The target is an anti-sigma factor antagonist from Clostridia.

Target sequence: MQQAKALQDRVTVVLAGELDHYTASQIRAQLDEILQDPTLNHLVLDMGNLTFMDSSGIGVLLGRLRILQMRGGSLSVKNMQPPIAKLFRLTGMHRVITVLDEFKGGQSE

Starting binder: MAELADRLFHAVRQQDMPELWRVWDSLDLREQDRLAPAYLRRLREAAASGELKGEEDFDFSPEDFDLRPPQ

Predicted structure:
């Protein structure tokens, strides 16, 4: 019952290729276009096809987190490839952006 | 910019979200684009000086903060 509601205010976006200072403005614009829908409170970024991310990507994520936080919503990421997961740990972004796992990491006891 | 990166560094580590957003909201888009690289520099300095020593998951060296090889 309540699970059906989550599909109406949550969107999953697949990021692919690279997120760096060459692509950041385009990816930011695409995400901002999606977030113009005022009924979306939760954004999930599927990063499984994202092969590289640098500090420009951190800025894009924080900016979108701020937009969603102002709505009382959330930004989550999933399927990070190892180099990007390392970037998250190293920068502490895992403390401020929710990292989803399929089972094991996404559910705490 | 270095001062703001320092504030962001501490806010993230303490999960002080109001302070994090005070730093972020004080900047326009172009300044926000400069903050992320400055933040990484601050992290590199913290790793080199031992400031991150004792954090549970921290096992990185300063070289790990070089996200892209030098040209």
């Amino acid at each position: 019952m309540q699970q059906a509601k989550a599909l109406q205010d949550r969107v999953t976006v697949v990021l692919a290729g690279e997120l760096d200072h060459y692509t950041a403005s385009q990816i930011r614009a695409q995400l901002d276009e999606i977030l113009q829908d005022p009924t979306l409170n939760h954004l999930v970024l599927d990063m499984g096809n994202l092969t590289f991310m640098d500090s420009s990507g951190i800025g894009v994520l924080l900016g979108r987190l701020r937009i969603l936080q102002m709505r009382g919503g959330s930004l989550s990421v999933k399927n990070m490839q190892p180099p990007i997961a390392k970037l998250f740990r190293l920068t502490g972004m895992h403390r401020v952006i929710t990292v989803l796992d399929e089972f094991k990491g996404g559910q705490s006891e | 910019m270095a001062e703001l990166a320092d504030r962001l560094f501490h806010a993230v580590r303490q999960q002080d979200m109001p302070e994090l957003w005070r730093v972020w909201d004080s900047l326009d888009l172009r300044e926000q684009d400069r903050l992320a690289p400055a933040y990484l520099r601050r992290l590199r300095e913290a790793a080199a000086s031992g400031e991150l020593k004792g954090e549970e998951d921290f096992d990185f060296s300063p070289e790990d903060f070089d996200l892209r090889p030098p040209q």

Every structure and every effect on binding described here comes from computational prediction, not from a laboratory test.

The first design applies M17Y+D25Q to the starting binder. In its second helix, M17 rests against the target's V96, and D25 forms a salt bridge with the target's R66. The variant's predicted engagement with the target fades sharply, so the starting binder remains the working design. No reliable bound arrangement emerges, leaving no new contacts to inspect. The lost charge or the bulkier ring could be responsible.

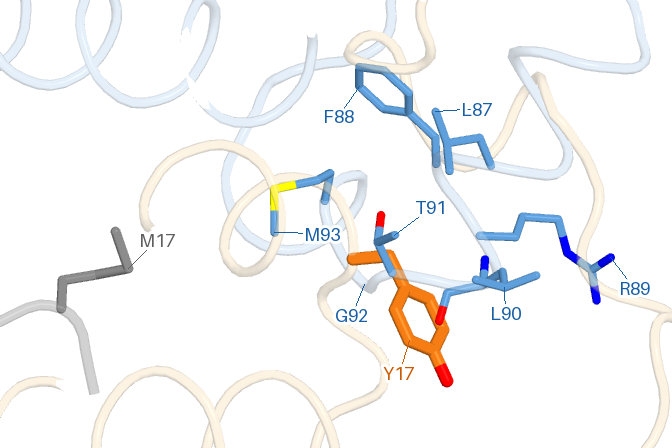
M17Y overlaid on the earlier design's pose, with the old side chain gray, the new one orange and target residues L87 to M93 blue. In every panel, a dashed line is a polar contact in that particular model; the text counts only contacts that most of the models share.

Next comes Q15W+L40N+R68F. The binder's Q15 hydrogen-bonds to the backbone of target R95, while L40 and R68 touch target S55 and F52, respectively. Owing to these replacements, the modelled complex weakens, and they are dropped. W15 lies against R95 without the hydrogen bond, N40 stays beside S55, and F68 shifts to target L90. The aromatic rings may not make up for the interactions they displace.

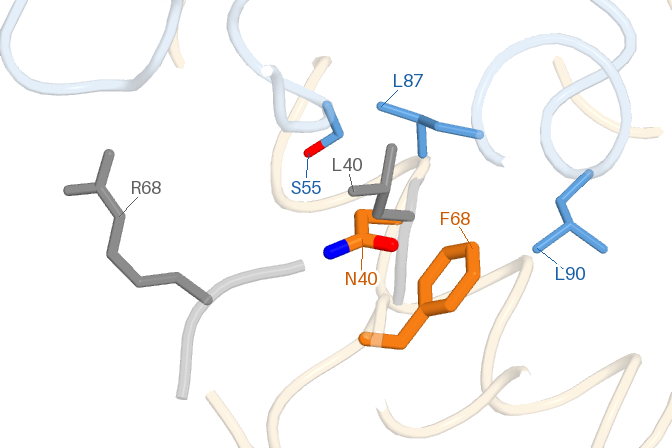
R68F and L40N near target S55, L87 and L90, with the old binder overlaid on the new pose.

In L29E+P37A+E56D, two replacements fall in the binder's third helix, where L29 leans on target R28 and P37 grazes target S55. The loop residue E56 has no lasting contact. With these changes, the binder is predicted to bind more readily, and it becomes the working design. E29 adds a salt bridge to R28, D56 forms one with target R95, and A37 still only grazes S55. Pairing acids with the target's arginines plausibly helps, as might removing a proline from a helix, but no single replacement can take the credit.

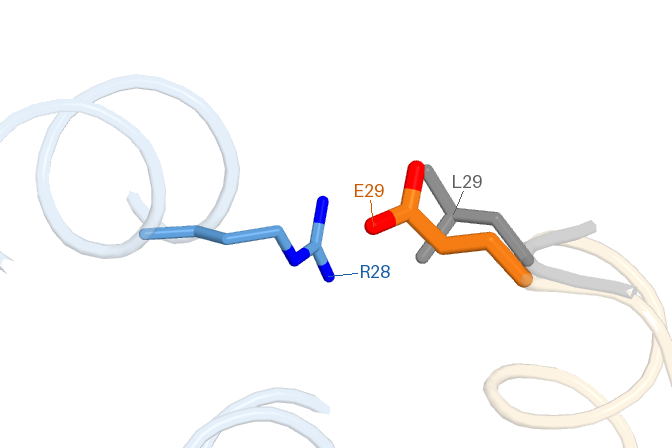
L29E beside target R28.

Q15F+L67A alters two binder loop residues: Q15, bonded to the backbone of target R95, and L67, nestled against target F52, D54 and L87. The resulting complex is expected to be looser than with the working design. F15 touches R95 without a hydrogen bond, A67 makes no lasting contact, and the binder's D56 loses its salt bridge. Alanine is probably too short to cover the leucine's patch, though the lost polar interactions may matter too.

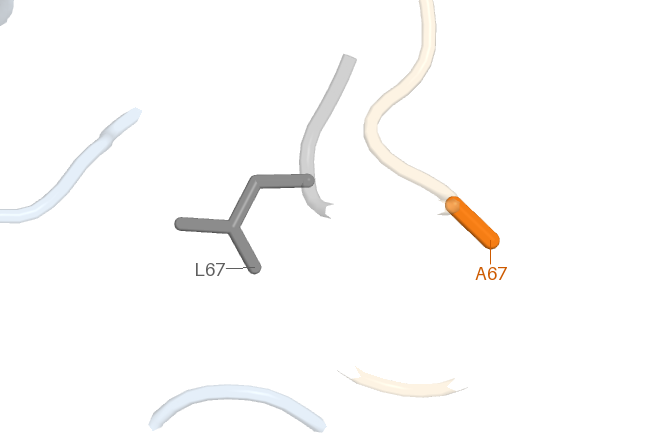
L67A, with the old binder overlaid on the new pose and no target residue near enough to draw.

E29H+A36V+F60M replaces the binder's E29, paired with target R28; A36, against target S55; and F60, lying on target R89 and L90. It would seem that this leaves predicted affinity lower. H29 scarcely reaches R28, V36 adds contact with target I58, and M60 keeps only L90. Losing the ring's broad surface may hurt, and branched valine may suit the helix less well than alanine.

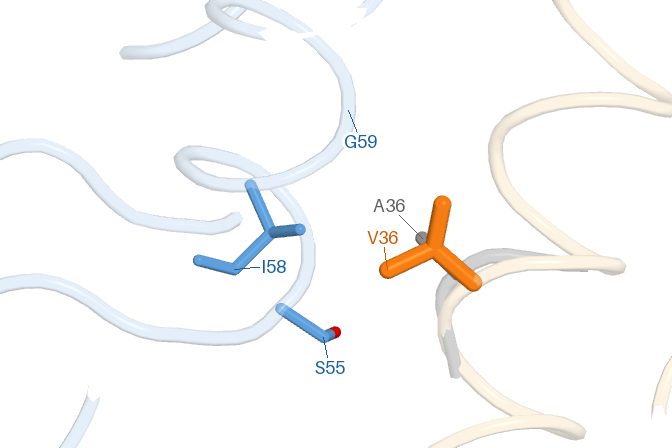
A36V near target S55, I58 and G59.

D25A+E29L+D56W removes the binder acids that pair with target R66, R28 and R95, respectively. The variant's computed engagement with the target fades. A25 and L29 still touch their arginines, and W56 spreads across the target's R89 to R95 stretch, hydrogen-bonding to its backbone. Meanwhile, the binder's W24 slips off target G63 and R66. The tryptophan's new contacts apparently cannot offset the losses, perhaps especially those around R66.

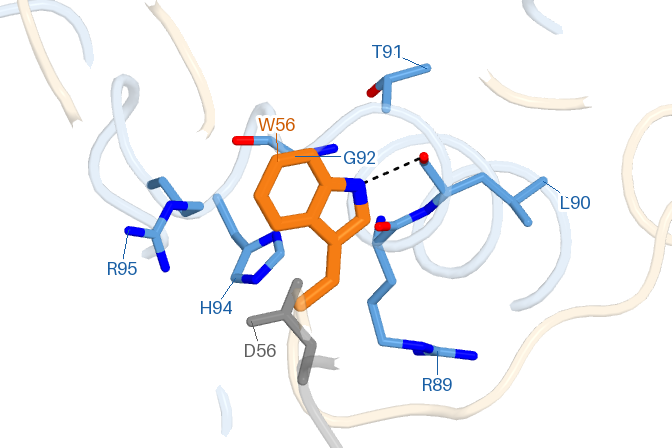
D56W among target R89, L90, T91, G92, H94 and R95.

D25E+R68M lengthens the acid facing target R66 and replaces R68, which in the working design touches target F52 and forms a salt bridge with target E18. Owing to this pair, the predicted complex weakens. E25 keeps its salt bridge, but the binder's W24 again leaves target G63 and R66, and M68 moves to target L90. The cost may lie in the lost E18 pairing, in a poorer fit for the longer acid, or in both.

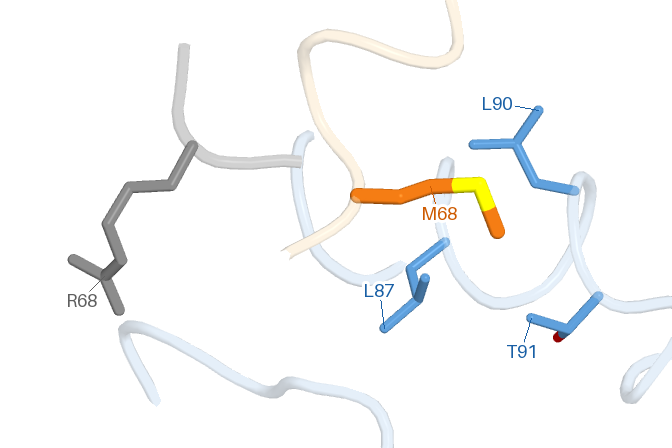
R68M near target L87, L90 and T91, with the old binder overlaid on the new pose.

D25T+L67M changes the same partner of target R66, along with the leucine that covers target F52, D54 and L87. So modified, the binder is expected to bind less readily. T25 touches R66 but offers no charge, and M67 retains only D54. A neutral side chain seems a poor stand-in for aspartate, and flexible methionine may not reproduce leucine's branched shape.

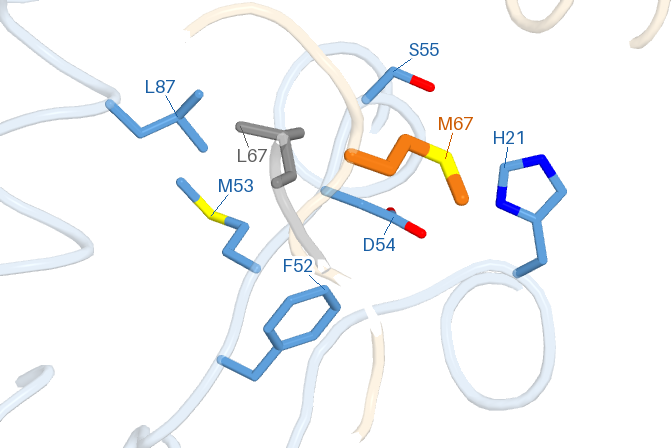
L67M with target residues including F52, D54 and L87.

E29Y+D56W puts aromatic residues in place of the acids paired with target R28 and R95. The modelled complex is about as tight as with the working design, which is kept. Y29 hydrogen-bonds to R28, while W56 bonds to the backbone of target R89 and lies against G92, H94 and R95. These contacts may compensate for the missing salt bridges. Since W56 is tolerated here, D25A becomes a likelier culprit in the earlier design that combined them.

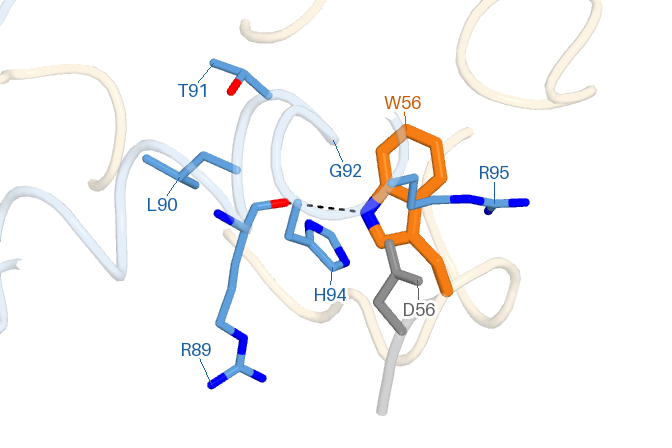
D56W beside target residues including R89, G92, H94 and R95.

Q15R+E29L+D56E replaces the glutamine bonded to target R95 and returns the salt-bridge partners of target R28 and R95 to their starting identities. It would seem that computed affinity stays about where it was, and the working design stands. R15 brings a like charge close to R95, L29 rests on R28, and E56 now pairs with R95 and hydrogen-bonds to target H94. Gains and losses may cancel, and the binder's E29 salt bridge looks dispensable.

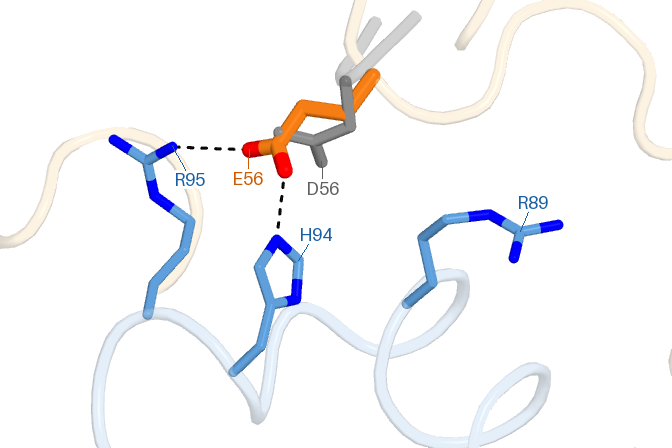
D56E near target R89, H94 and R95.

D25R+F60Y reverses the charge facing target R66 and adds a hydroxyl to the ring lying on target R89 and L90. Predicted engagement with the target falls steeply. R25 sits close to R66, Y60 keeps only L90, and the binder loses both W24's contact with target G63 and R66 and D56's salt bridge. Repulsion between the arginines is a likely contributor, although the tyrosine's share cannot be separated.

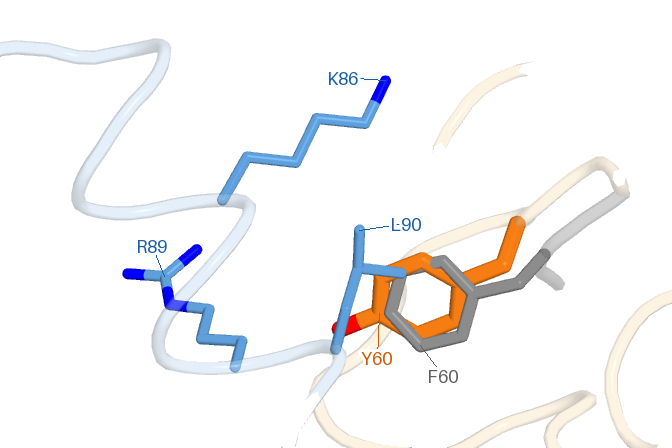
F60Y near target K86, R89 and L90.

E29I+A36Q acts on the binder's third helix, where E29 pairs with target R28 and A36 sits against target S55. Owing to these replacements, the modelled complex weakens greatly. I29 has no lasting contact, while Q36 touches target S55 and S56. Position 29 has tolerated other uncharged residues, so suspicion falls on position 36, where there may be little room for anything larger than alanine.

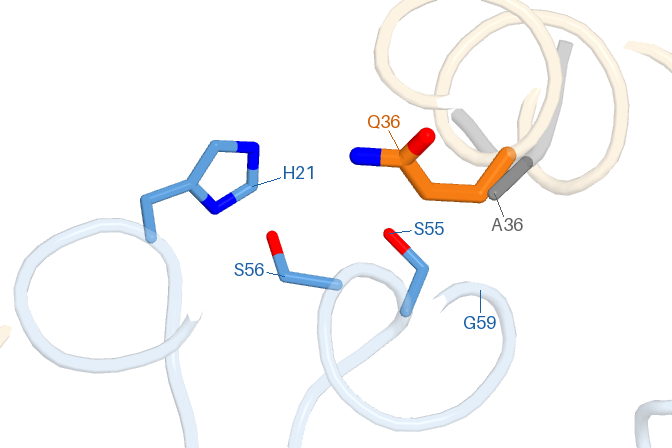
A36Q near target H21, S55, S56 and G59.

R13W+W24V+A37Q changes each binder helix. R13 makes a backbone hydrogen bond to target R95, W24 covers target G59, L62, G63 and R66, and A37 skims target S55. With this set, the binder is predicted to bind less readily. W13 keeps the bond and adds target T91 and G92, Q37 still skims S55, and V24 reaches only R66. Glycines leave an open patch on a helix, which tryptophan probably fills much better than valine.

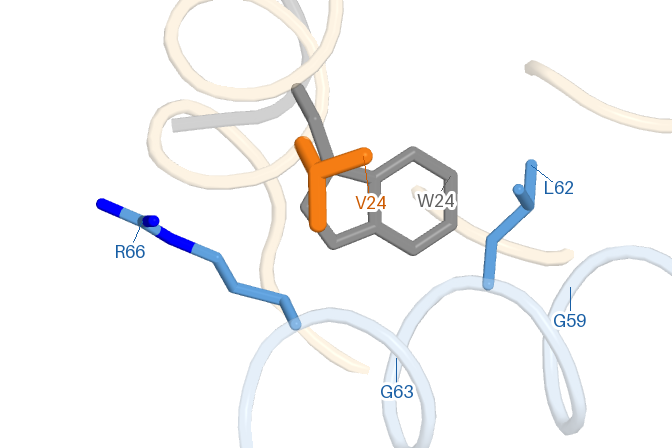
W24V facing target G59, L62, G63 and R66.

A37H+F58Y replaces the alanine at the edge of target S55 and a loop phenylalanine resting on target R89. The complex is expected to be little different from that of the working design, so neither replacement is kept. H37 hydrogen-bonds to S55 and Y58 to target K86, but the binder's D33 loses its salt bridge with target R28. This may simply be an even exchange of polar interactions.

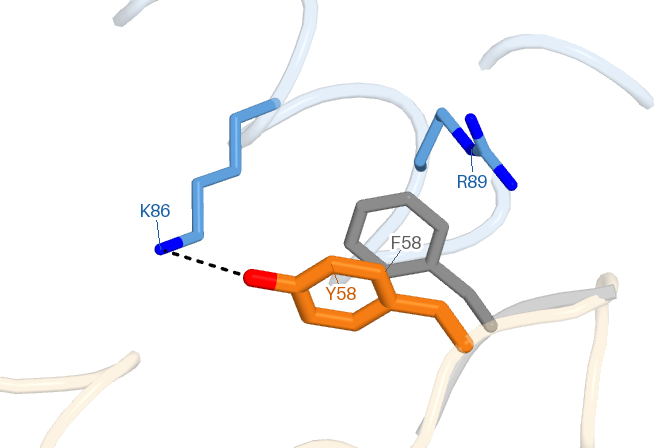
F58Y near target K86 and R89.

D56E+F58Y+D64F lies in the binder's long tail, where D56 pairs with target R95, F58 touches target R89, and D64 forms a salt bridge with target K86. It would seem that predicted affinity ends up lower. E56 has no lasting contact, Y58 hydrogen-bonds to R89, and F64 lies on target K86, L87 and L90. The added nonpolar contact probably fails to repay the lost charge pairs.

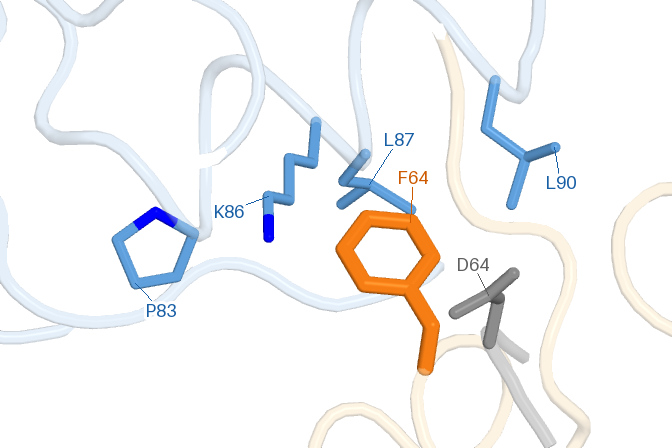
D64F near target P83, K86, L87 and L90.

R13Q+R68A removes two binder arginines: R13, with its backbone bond to target R95, and R68, which meets target E18 and F52. The variant's modelled engagement fades. Q13 preserves the backbone bond, but A68 loses E18 and hardly reaches F52, and the binder's D56 salt bridge also disappears. Shortening R68 is the likelier cause, consistent with the other designs that replace it.

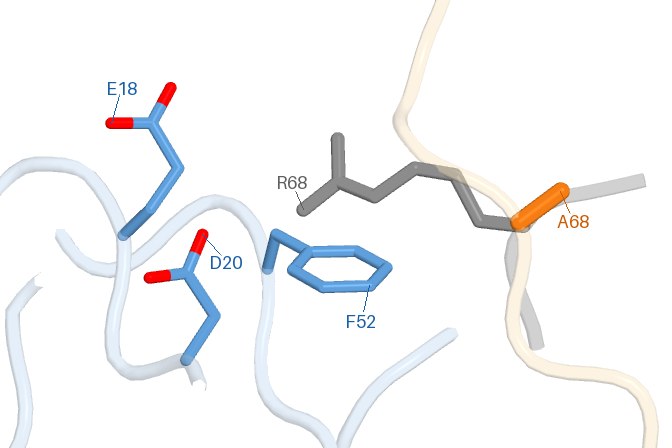
R68A near target E18, D20 and F52.

L43R+F58E puts charges in place of L43, which touches target T91 from the third helix, and F58, which rests on target R89. Owing to this pair, the predicted complex strengthens, and the variant becomes the working design. R43 keeps the T91 contact and hydrogen-bonds to the backbone of target R89 and L90, while E58 forms a salt bridge with R89. The binder's Y39 also gains target M93. Arginine plausibly suits the exposed carbonyls at the end of this target helix, and glutamate complements its positive charge, though their contributions are not separated.

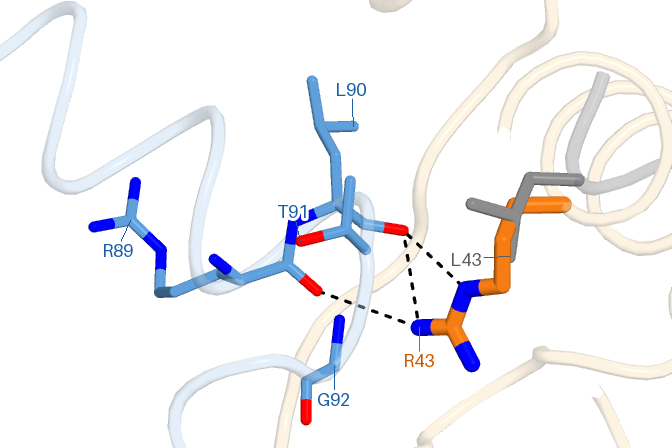
L43R beside target R89, L90, T91 and G92.

A37W+D64Q enlarges the alanine near target S55 and neutralizes D64, which pairs with target K86 and touches target L90. The binder is now predicted to bind far less readily, and both replacements are discarded. W37 hardly meets S55, and Q64 only brushes K86. The binder's R43 also loses its bond to target R89, and its L67 leaves target F52 and L87. D64 may anchor the tail, although an effect of the bulky tryptophan cannot be excluded.

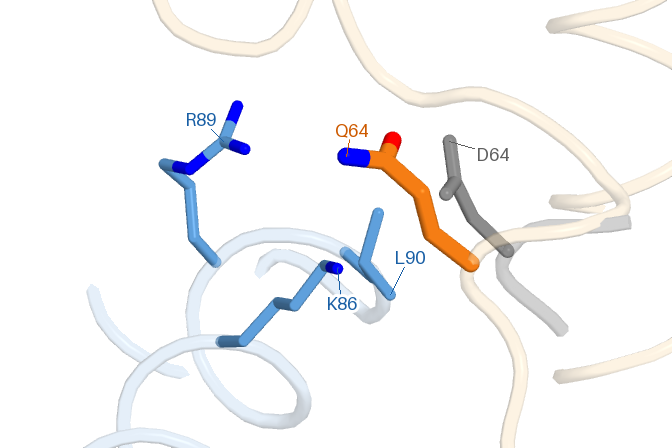
D64Q near target K86, R89 and L90.

The best design overall carries L29E+P37A+L43R+E56D+F58E and is predicted to bind far better than the starting binder.

Its sequence: MAELADRLFHAVRQQDMPELWRVWDSLDEREQDRLAAAYLRRRREAAASGELKGEDDEDFSPEDFDLRPPQ

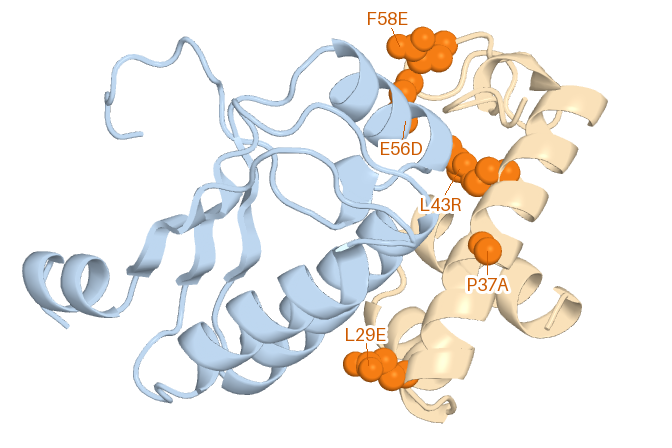
The whole final complex, with the target pale blue, the binder pale orange and side chains that differ from the start as orange spheres.

For this target, the predictions favor a binder that meets basic residues with well-placed acids. Aspartate at binder positions 25 and 64, facing target R66 and K86, appears most worth keeping. Glutamate at 58, facing target R89, is favored together with arginine at 43, which bonds to the nearby target backbone. Acids at 29 and 56 suit target R28 and R95, but these positions can accept other side chains that maintain contact. Arginine at 68 supplies the opposite pairing, with target E18.

The predictions also favor specific shapes on the binder: tryptophan at 24 over the target's glycine patch, phenylalanine at 60 on target R89 and L90, leucine at 67 against target F52 and L87, and a small alanine at 36 beside target S55. Because the replacements come in groups, each preference is an inference. The changes to avoid are a neutral or positive residue at 25, loss of the acid at 64, added bulk at 36, and trimming at 24, 67 or 68, even when the design picks up new contacts elsewhere.